An arginine on a strand of the target, a phage-related protein from Enterobacteriaceae, lay within reach of two separate parts of the starting minibinder. It formed a salt bridge with an aspartate on the binder's first strand and rested against a leucine from its second helix.

Target sequence: MKERGMIFNAEMVRAILDGRKTQTRRPVKFPLIDKNMGCELAGNELAGELAAHNYWNSPYGKPGDRIWVRETFRVHSRATDVATLVYRASVRNSWTEQTHRVPVAVCNTPATPEKWTPSIHMPRWASRITLEITGVRVERLKRLPEFELSALSASTQLLNPTPKQRE

Starting binder: QPLPEFVFDIPFRNLVRVPASEGSPLRYEEVPLEEVNPAAAENAEEQEDGNAYELRLLARLAEALERQ

Co-folded model of the target and the binder:
């Protein structure tokens, strides 16, 4: 089992915490190099390998591997034995929901009044969310159902977004 | 940045930290959120994937620009 950090913005973190988000999509970056042969992989070749449950060339690992979520946070306070962290994604929640406690021995950062640490600088010990990967697939962007529906219905909506209607 | 031709699709489950057993407060185990809060699994089935939404917005923008 391997564990990797991945960055999520506040909306995505809230969706994860609410159970609304159960997958993430990331661009495939080229060139991809076959670890066995040293040659370049095409995107459709990697897609075929993953569809056959061959994860040898997967940069995100395989089912059972883990993601530790990197998000904007700060050290709210340090007590004798615990440090209390708060997260930008949860500032509108109750104190219990917005905080996470870690042993002060692992927290090498002093309390920062009202100064947020960006997600790219979040250390592993500060992460409150661990995800278990259940699959890794590669798809063409234009073949995603969401992309096809958007392309069909919404060119003017993209340029003139509709605000949510009040009730 | 140009839109990617290919995307990874990485489904996952949220693991939550719970005490591994009574009498061992220094040890935790990670269990699926669905085992602790079944409503989270139901909500996940009813909700749009946030990363899929952002990819959709970018695709729509790219098409609007291509029509010019």
């Amino acid at each position: 089992m391997k564990e990797r950090g991945m960055i999520f913005n506040a909306e995505m973190v809230r969706a994860i915490l609410d159970g609304r988000k159960t997958q993430t999509r990331r661009p495939v970056k080229f060139p991809l190099i076959d670890k066995n042969m040293g040659c370049e992989l095409a995107g459709n070749e990697l897609a075929g390998e993953l569809a056959a449950h061959n994860y040898w060339n997967s940069p995100y690992g395989k089912p059972g591997d883990r993601i530790w979520v990197r998000e904007t946070f700060r050290v709210h306070s340090r007590a004798t034995d615990v440090a209390t962290l708060v997260y930008r994604a949860s500032v509108r929640n109750s104190w219990t929901e917005q905080t996470h406690r870690v042993p002060v021995a692992v927290c090498n950062t002093p309390a920062t009044p009202e100064k947020w640490t960006p997600s790219i600088h979040m250390p592993r010990w500060a992460s409150r969310i661990t995800l278990e990967i259940t699959g890794v697939r590669v798809e063409r962007l234009k073949r995603l159902p969401e992309f096809e529906l958007s392309a069909l219905s919404a060119s003017t909506q993209l340029l003139n977004p509709t605000p949510k209607q009040r009730e | 940045q140009p839109l990617p031709e290919f995307v990874f699709d990485i489904p996952f489950r949220n693991l939550v930290r719970v005490p591994a057993s009574e009498g061992s407060p220094l040890r935790y185990e990670e269990v699926p959120l669905e085992e602790v809060n079944p409503a989270a699994a139901e909500n996940a089935e009813e909700q749009e994937d946030g990363n899929a939404y952002e990819l959709r917005l970018l695709a729509r923008l790219a098409e609007a620009l291509e029509r010019q």

That arginine was target Arg25, and its binder partners were Asp9 and Leu55. The binder's first strand made backbone hydrogen bonds with two target stretches, around Thr22 to Val28 and Thr130 to Glu139. All structures and binding outcomes here were predictions, with no affinity experiments behind them. Each variant was made from, and compared with, the template, meaning the best design so far. Replacements always refer to the binder.

Pro4Arg with Asn14Gly left computed binding about the same. In the binder's opening loop, Arg4 leaned on target Phe30, whereas the proline had touched Pro27 and Leu141. On the strand, glycine gave up most of the asparagine's contact with target Leu131. The starting design remained the template.

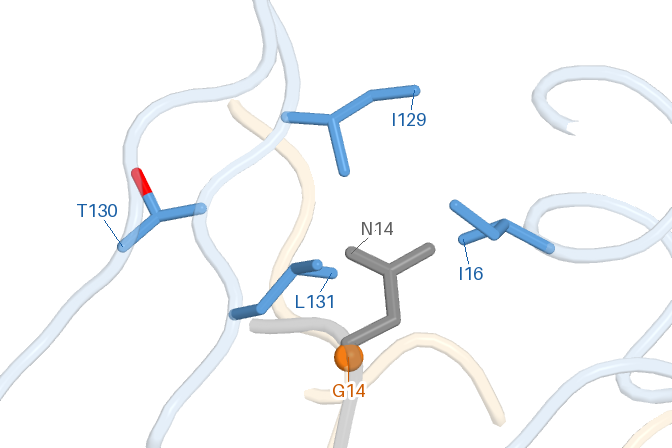
Asn14Gly is shown with the old side chain in gray, the new residue in orange, and target Ile16, Ile129, Thr130 and Leu131 in blue. Only one of the repeated predictions is pictured each time, with dashes for its possible hydrogen bonds; the text goes by what most predictions agree on, which may be fewer bonds.

Gln47Arg, in the second helix, made no appreciable difference to the modelled interaction. Glutamine had rested against target Arg20, while the like-charged arginine only grazed it. In this pose, that contact apparently counted for little.

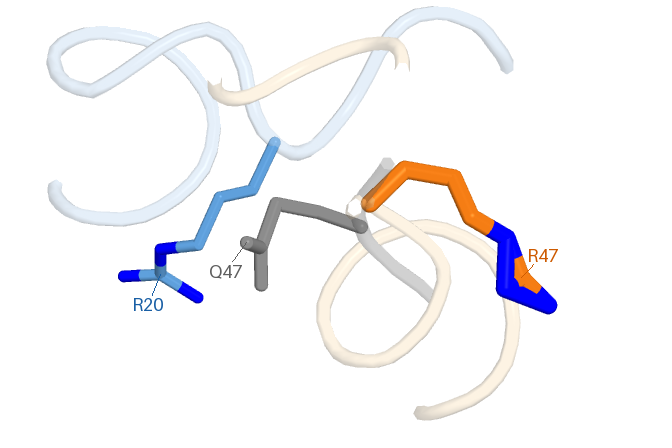
Gln47Arg is shown beside target Arg20.

With Glu5Ile and Glu30Arg, computed binding stayed level. The binder lost salt bridges from loop position 5 to target Arg140 and from second-strand position 30 to target Arg66. However, the pose shifted, Ile5 settled against target Leu141, and binder Arg17 hydrogen-bonded to the backbone of target Ser127, which may have offset the losses.

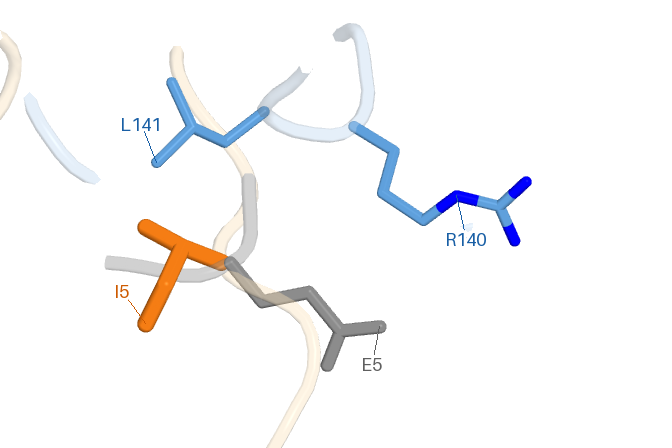
Glu5Ile is shown with target Arg140 and Leu141.

The variant carrying Pro11Ser and Asp49Asn was expected to bind about as well as the template. Serine has the backbone NH that proline lacks, and in a shifted pose it added a backbone hydrogen bond with target Gly135 but lost the ring's contact with target Arg137. Binder position 49 had no lasting partner either way.

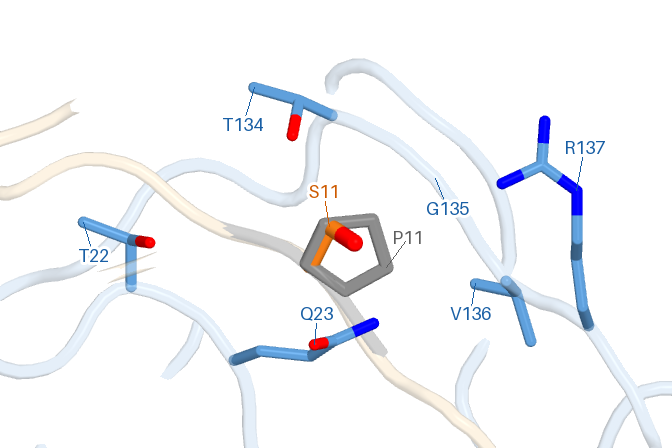
Pro11Ser is shown among target Thr22, Gln23 and Thr134 through Arg137.

Leu61Trp left the modelled interaction essentially unchanged. Neither side chain at this second-helix position held a steady contact with the target, so the larger ring seemingly had nothing to bury itself against.

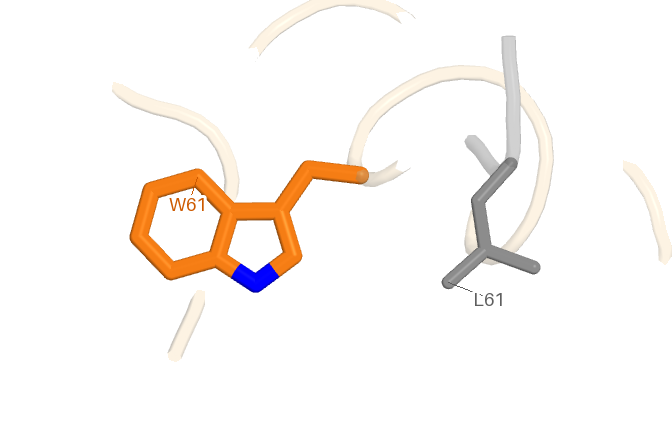
Leu61Trp is shown with the old binder laid onto the new pose and no target residue near enough to draw.

With Leu15Tyr and Arg60Glu, computed binding went up. Tyr15 kept the leucine's backbone pairing with target Thr130 and its packing against Thr130 and Glu132, and added a hydrogen bond to Glu132. A ring tipped with a hydroxyl plausibly suited that polar surface. On the helix, Glu60 largely let go of target Ala154, while binder Glu30 gained a salt bridge to target Arg124. Neither replacement was tested alone, and both entered the template.

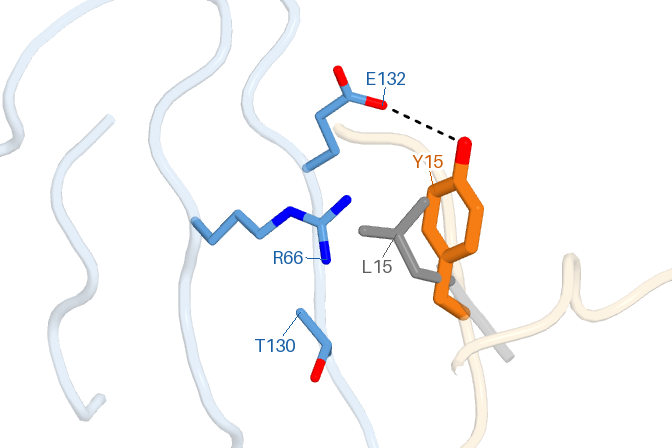
Leu15Tyr is shown with target Arg66, Thr130 and Glu132.

Gly50Ala made the modelled interaction much stronger. Glycine had only brushed target Arg20 and Lys21, and alanine made similarly light contact with Met12, Ala15 and Arg20, so direct packing explained little. The pose shifted, though: binder Gln47 reached target Lys21 and the backbone of Thr22, and binder Asn51 hydrogen-bonded to target Glu146. Alanine favors a helix far more than glycine does and may have steadied this one in a better position. It was carried forward.

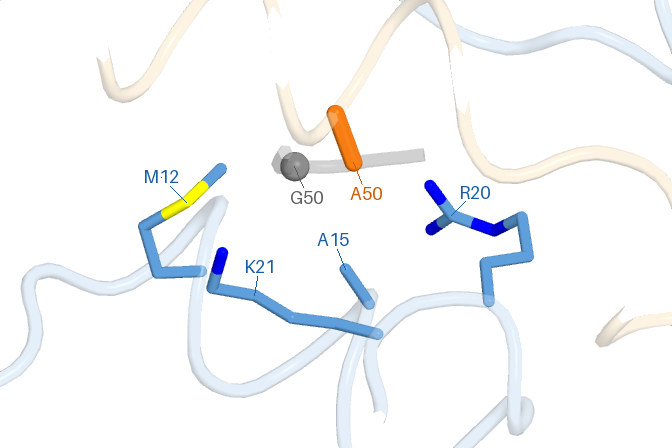
Gly50Ala is shown near target Met12, Ala15, Arg20 and Lys21.

Combining Phe12Asn and Ala52Lys sent computed binding sharply down. Phe12 had nestled among target Ile16, Lys21 through Thr24, and Leu131. Asparagine kept the backbone pairing and hydrogen-bonded to Thr24, but packed only against Thr22 and Leu131. Lys52 exchanged alanine's packing against target Leu149 and Ser150 for contact with Glu146 and a backbone hydrogen bond to Ser150. Either change could have contributed, and neither was kept.

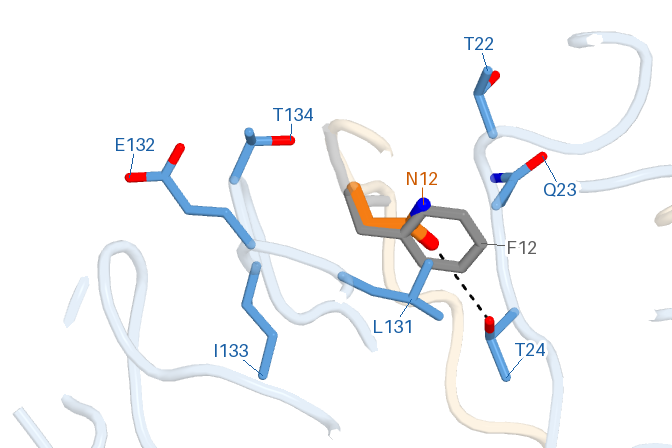
Phe12Asn is shown between target Thr22 to Thr24 and Leu131 to Thr134.

The Arg13Met and Leu55Lys variant was expected to be a far weaker binder. Met13 preserved the strand pairing and added packing against target Glu132 and Thr134. Leu55 had occupied a largely hydrophobic patch formed by target Leu141, Leu144 and Phe147 alongside Arg25 and Glu146. In the shifted pose, lysine retained only Arg25, bringing like charges together. That made Leu55Lys the likelier cause, though it was not isolated.

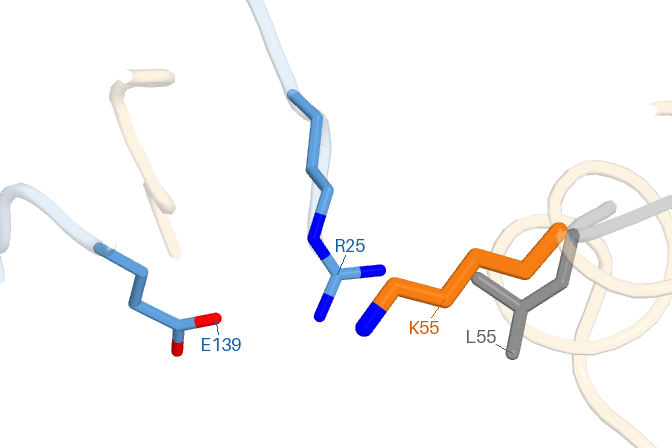
Leu55Lys is shown with target Arg25 and Glu139, with the old binder laid onto the new pose.

Glu48Arg did not noticeably move computed binding. The helix glutamate had skimmed target Glu146 and Leu149, and arginine lay more firmly against Leu149. Tolerance of a charge reversal suggested a peripheral position, and the template stayed as it was.

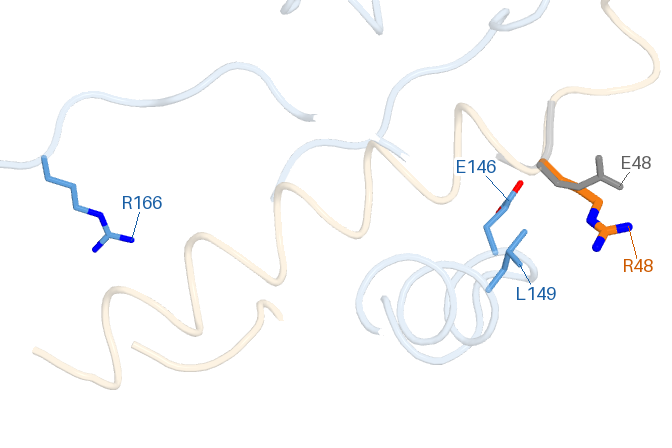
Glu48Arg is shown with target Glu146, Leu149 and Arg166.

With Phe12Ser alone, the modelled interaction got much weaker. Serine maintained the backbone hydrogen bond with target Thr22, but of the ring's broad packing only target Leu131 remained. Binder Gln47 also lost its hold on target Lys21 and the Thr22 backbone. In this template, the ring probably both filled space and supported the neighboring helix contacts.

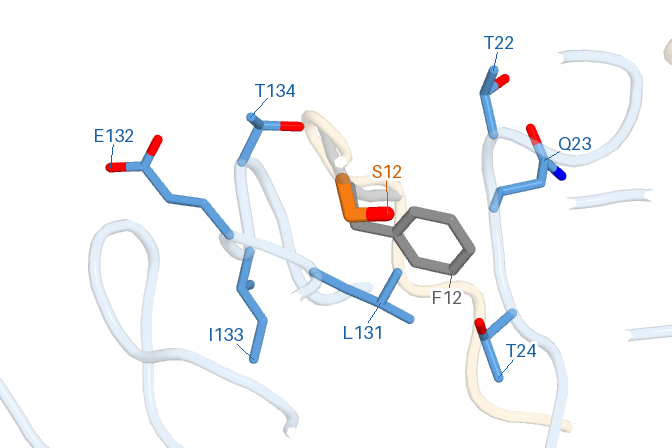
Phe12Ser is shown with target Thr22 to Thr24 and Leu131 to Thr134.

Phe6Met was expected to leave binding much as it was. Near the start of the strand, methionine kept the backbone pairing with target Val28 and the packing against Val28, Gly43, Val138 and Arg140, losing Phe30 and Asn44. A flexible hydrophobic side chain seemed an adequate substitute for the ring, but the template retained Phe6.

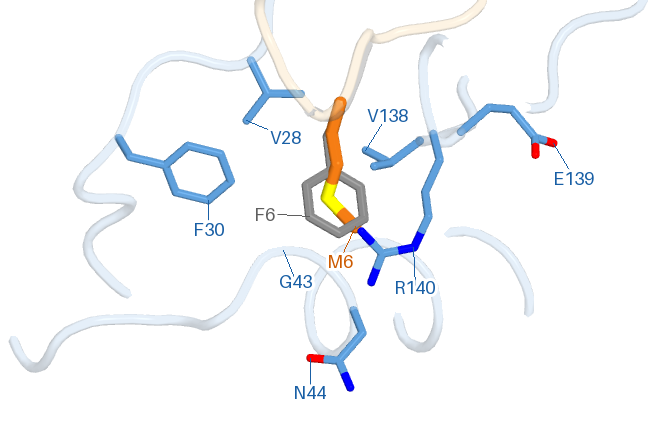
Phe6Met is shown among target Val28, Phe30, Gly43, Asn44, Val138 and Arg140.

Phe6Gln together with Glu54Gln brought computed binding down a long way. Gln6 touched the same target residues as methionine had, but put a polar amide between valines. Binder Glu54 had tied the helix down through a salt bridge to target Lys21 and hydrogen bonds to Thr24 and the Arg25 backbone. Neutral Gln54 lost all of these as the pose shifted. Both changes were plausible liabilities.

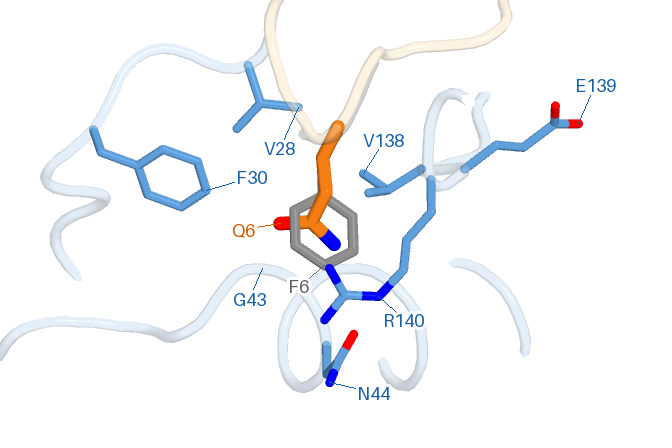
Phe6Gln is shown with target Val28, Phe30, Gly43, Asn44 and Val138 to Arg140.

Gln47Ser gave a much weaker modelled interaction. Glutamine had lain along target Arg20 and Lys21 and hydrogen-bonded to both the side chain and backbone of Thr22. Serine, presumably too short to do this, made only a backbone hydrogen bond with Arg20, and binder Asn51 lost target Glu146. Arginine had been tolerated at position 47 earlier, but that was before Gln47 acquired its Thr22 contacts.

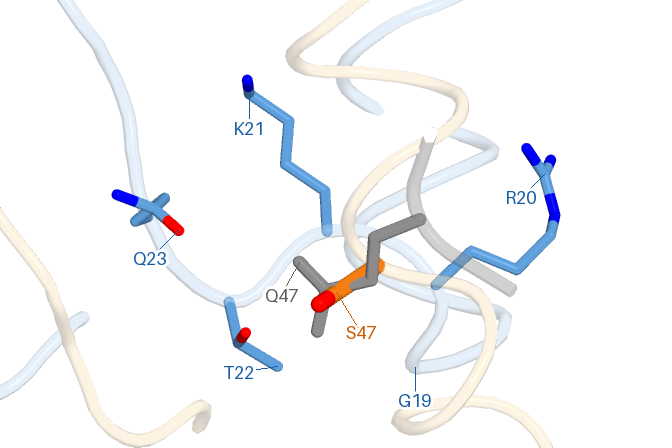
Gln47Ser is shown beside target Gly19 through Gln23.

The variant with Phe6Glu and Tyr28Trp was expected to be a weaker binder. Glu6 kept its backbone pairing but lost packing against target Val28, Phe30 and Asn44, and formed no salt bridge with nearby Arg140. On the second strand, Trp28 touched target His100 and Pro103 but gave up tyrosine's packing and hydrogen bond with Arg101. The cost could not be divided between the two.

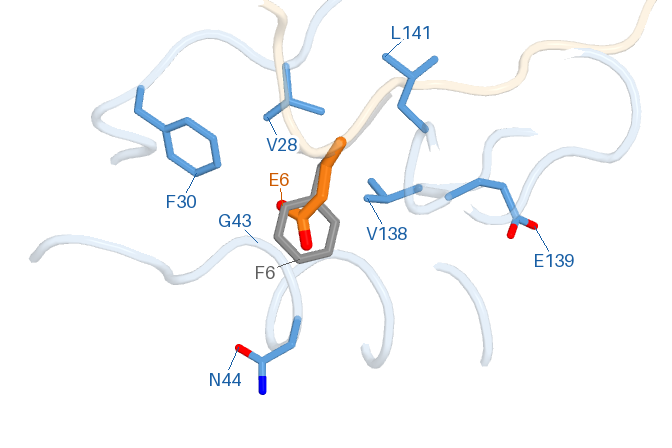
Phe6Glu is shown near target Val28, Phe30, Gly43, Asn44 and Val138.

Computed binding fell steeply with Val7Ala and Glu30Lys. Alanine lost valine's packing against target Arg25, Arg26 and Leu141. Lys30 traded salt bridges with target Arg66 and Arg124 for one with target Glu3, while sitting close to the positive Arg66. The pose shifted, and binder Asp9 lost its bridge to target Arg25. Since arginine at position 30 had been tolerated in an earlier pair, charge reversal alone was not a secure explanation.

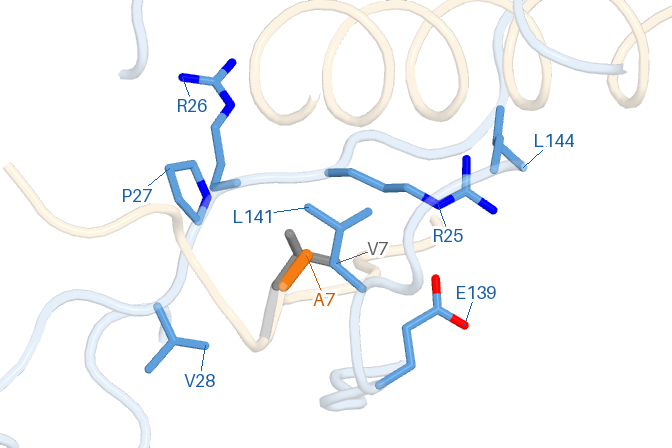
Val7Ala is shown with target Arg25 to Val28, Glu139, Leu141 and Leu144.

Ala40Gly plus Ala50Thr weakened the modelled interaction greatly. Position 40, in the binder's first helix, only grazed target Asp18 and Gly19 before and after. Thr50 pressed against target Met12 and Lys21 more than alanine had, yet binder Ala44 lost its backbone hydrogen bond with target Gly19. Glycine and branched threonine are both poorer helix formers than alanine, so looser helices or crowding may have been responsible.

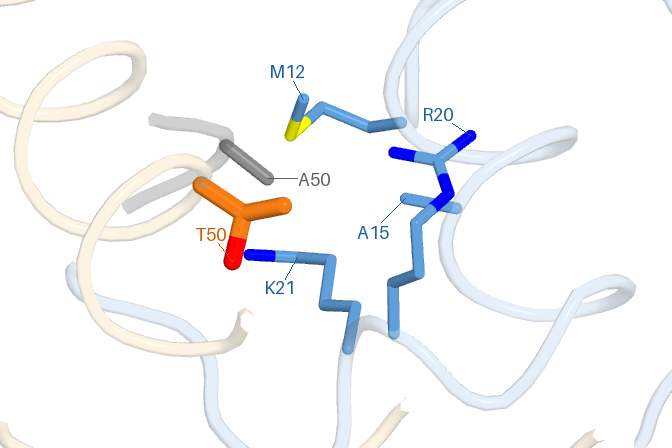
Ala50Thr is shown near target Met12, Ala15, Arg20 and Lys21.

Asp9Thr with Phe12Asn left computed binding about level with the template. Asn12 again lost much of the ring's packing. Thr9 replaced salt bridges to target Arg25 and Arg137 with packing against both, plus hydrogen bonds to Arg25 and Glu139. Threonine suits strands and may have compensated, or Ala52Lys may have caused much of the earlier drop with Asn12. The contacts did not settle this, and the pair was not adopted.

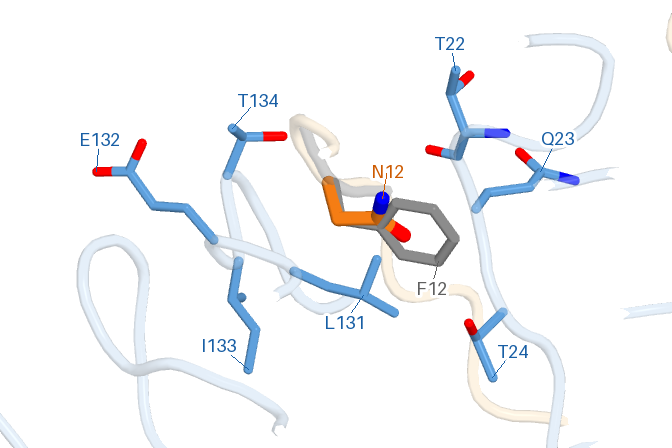
Phe12Asn is shown alongside target Thr22 to Thr24 and Leu131 to Thr134.

Pairing Phe6Gln with Gln47Glu produced what was expected to be a much weaker binder. Gln6 hydrogen-bonded to target Asn44 but lost Phe30, and neighboring binder Val7 lost target Leu141. Glu47 preserved glutamine's packing and its hydrogen bonds to target Thr22. Polarity at position 6 was a reasonable suspect, but the new charge at 47 may have carried a cost that the contacts did not reveal.

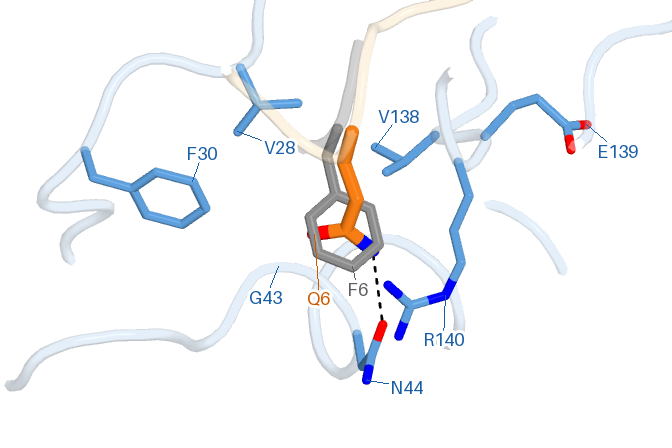
Phe6Gln is shown among target Val28, Phe30, Gly43, Asn44, Val138 and Arg140.

The best design overall carried Leu15Tyr, Gly50Ala and Arg60Glu, and was expected to be a far stronger binder than the start.

Final binder: QPLPEFVFDIPFRNYVRVPASEGSPLRYEEVPLEEVNPAAAENAEEQEDANAYELRLLAELAEALERQ

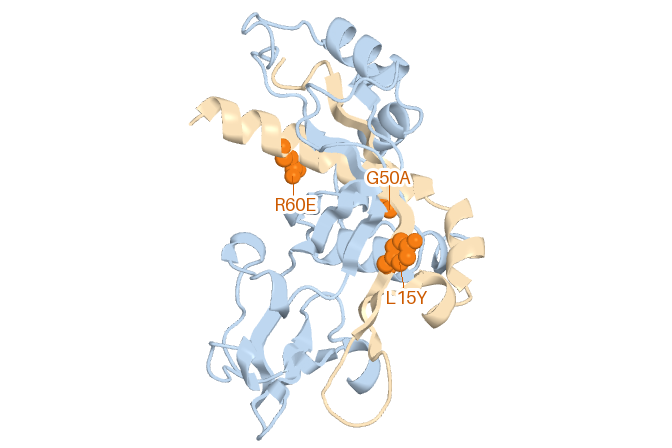
The whole final complex is shown with the target in pale blue, the binder in pale orange and the side chains that differ from the start as orange spheres.

For this target, the predictions favored a binder strand paired by its backbone on both sides, with a helix seated alongside. On the strand, they favored a hydrophobic residue at position 6, either phenylalanine or methionine, along with Val7 and Phe12. Binder Phe8 and Ile10 also packed broadly but were never varied. Tyrosine at 15 suited target Thr130 and Glu132, although its predicted gain was shared with Glu60. On the second strand, Glu30 complemented target Arg66 and Arg124.

On the helix, the clearest preferences were for small, helix-forming alanine at 50 and, with that in place, glutamine at 47 reaching target Thr22. Paired replacements also pointed to keeping an acid at 54 for target Lys21 and a hydrophobic residue at 55 for the patch beside target Arg25.

The predictions argued most directly against serine at 12 or 47 and glycine at 50, and asparagine at 12 was tolerated only alongside Thr9. With less certainty, because these came in pairs, they disfavored polar residues at 6, alanine at 7, lysine at 30 or 55, and glycine at 40 with threonine at 50.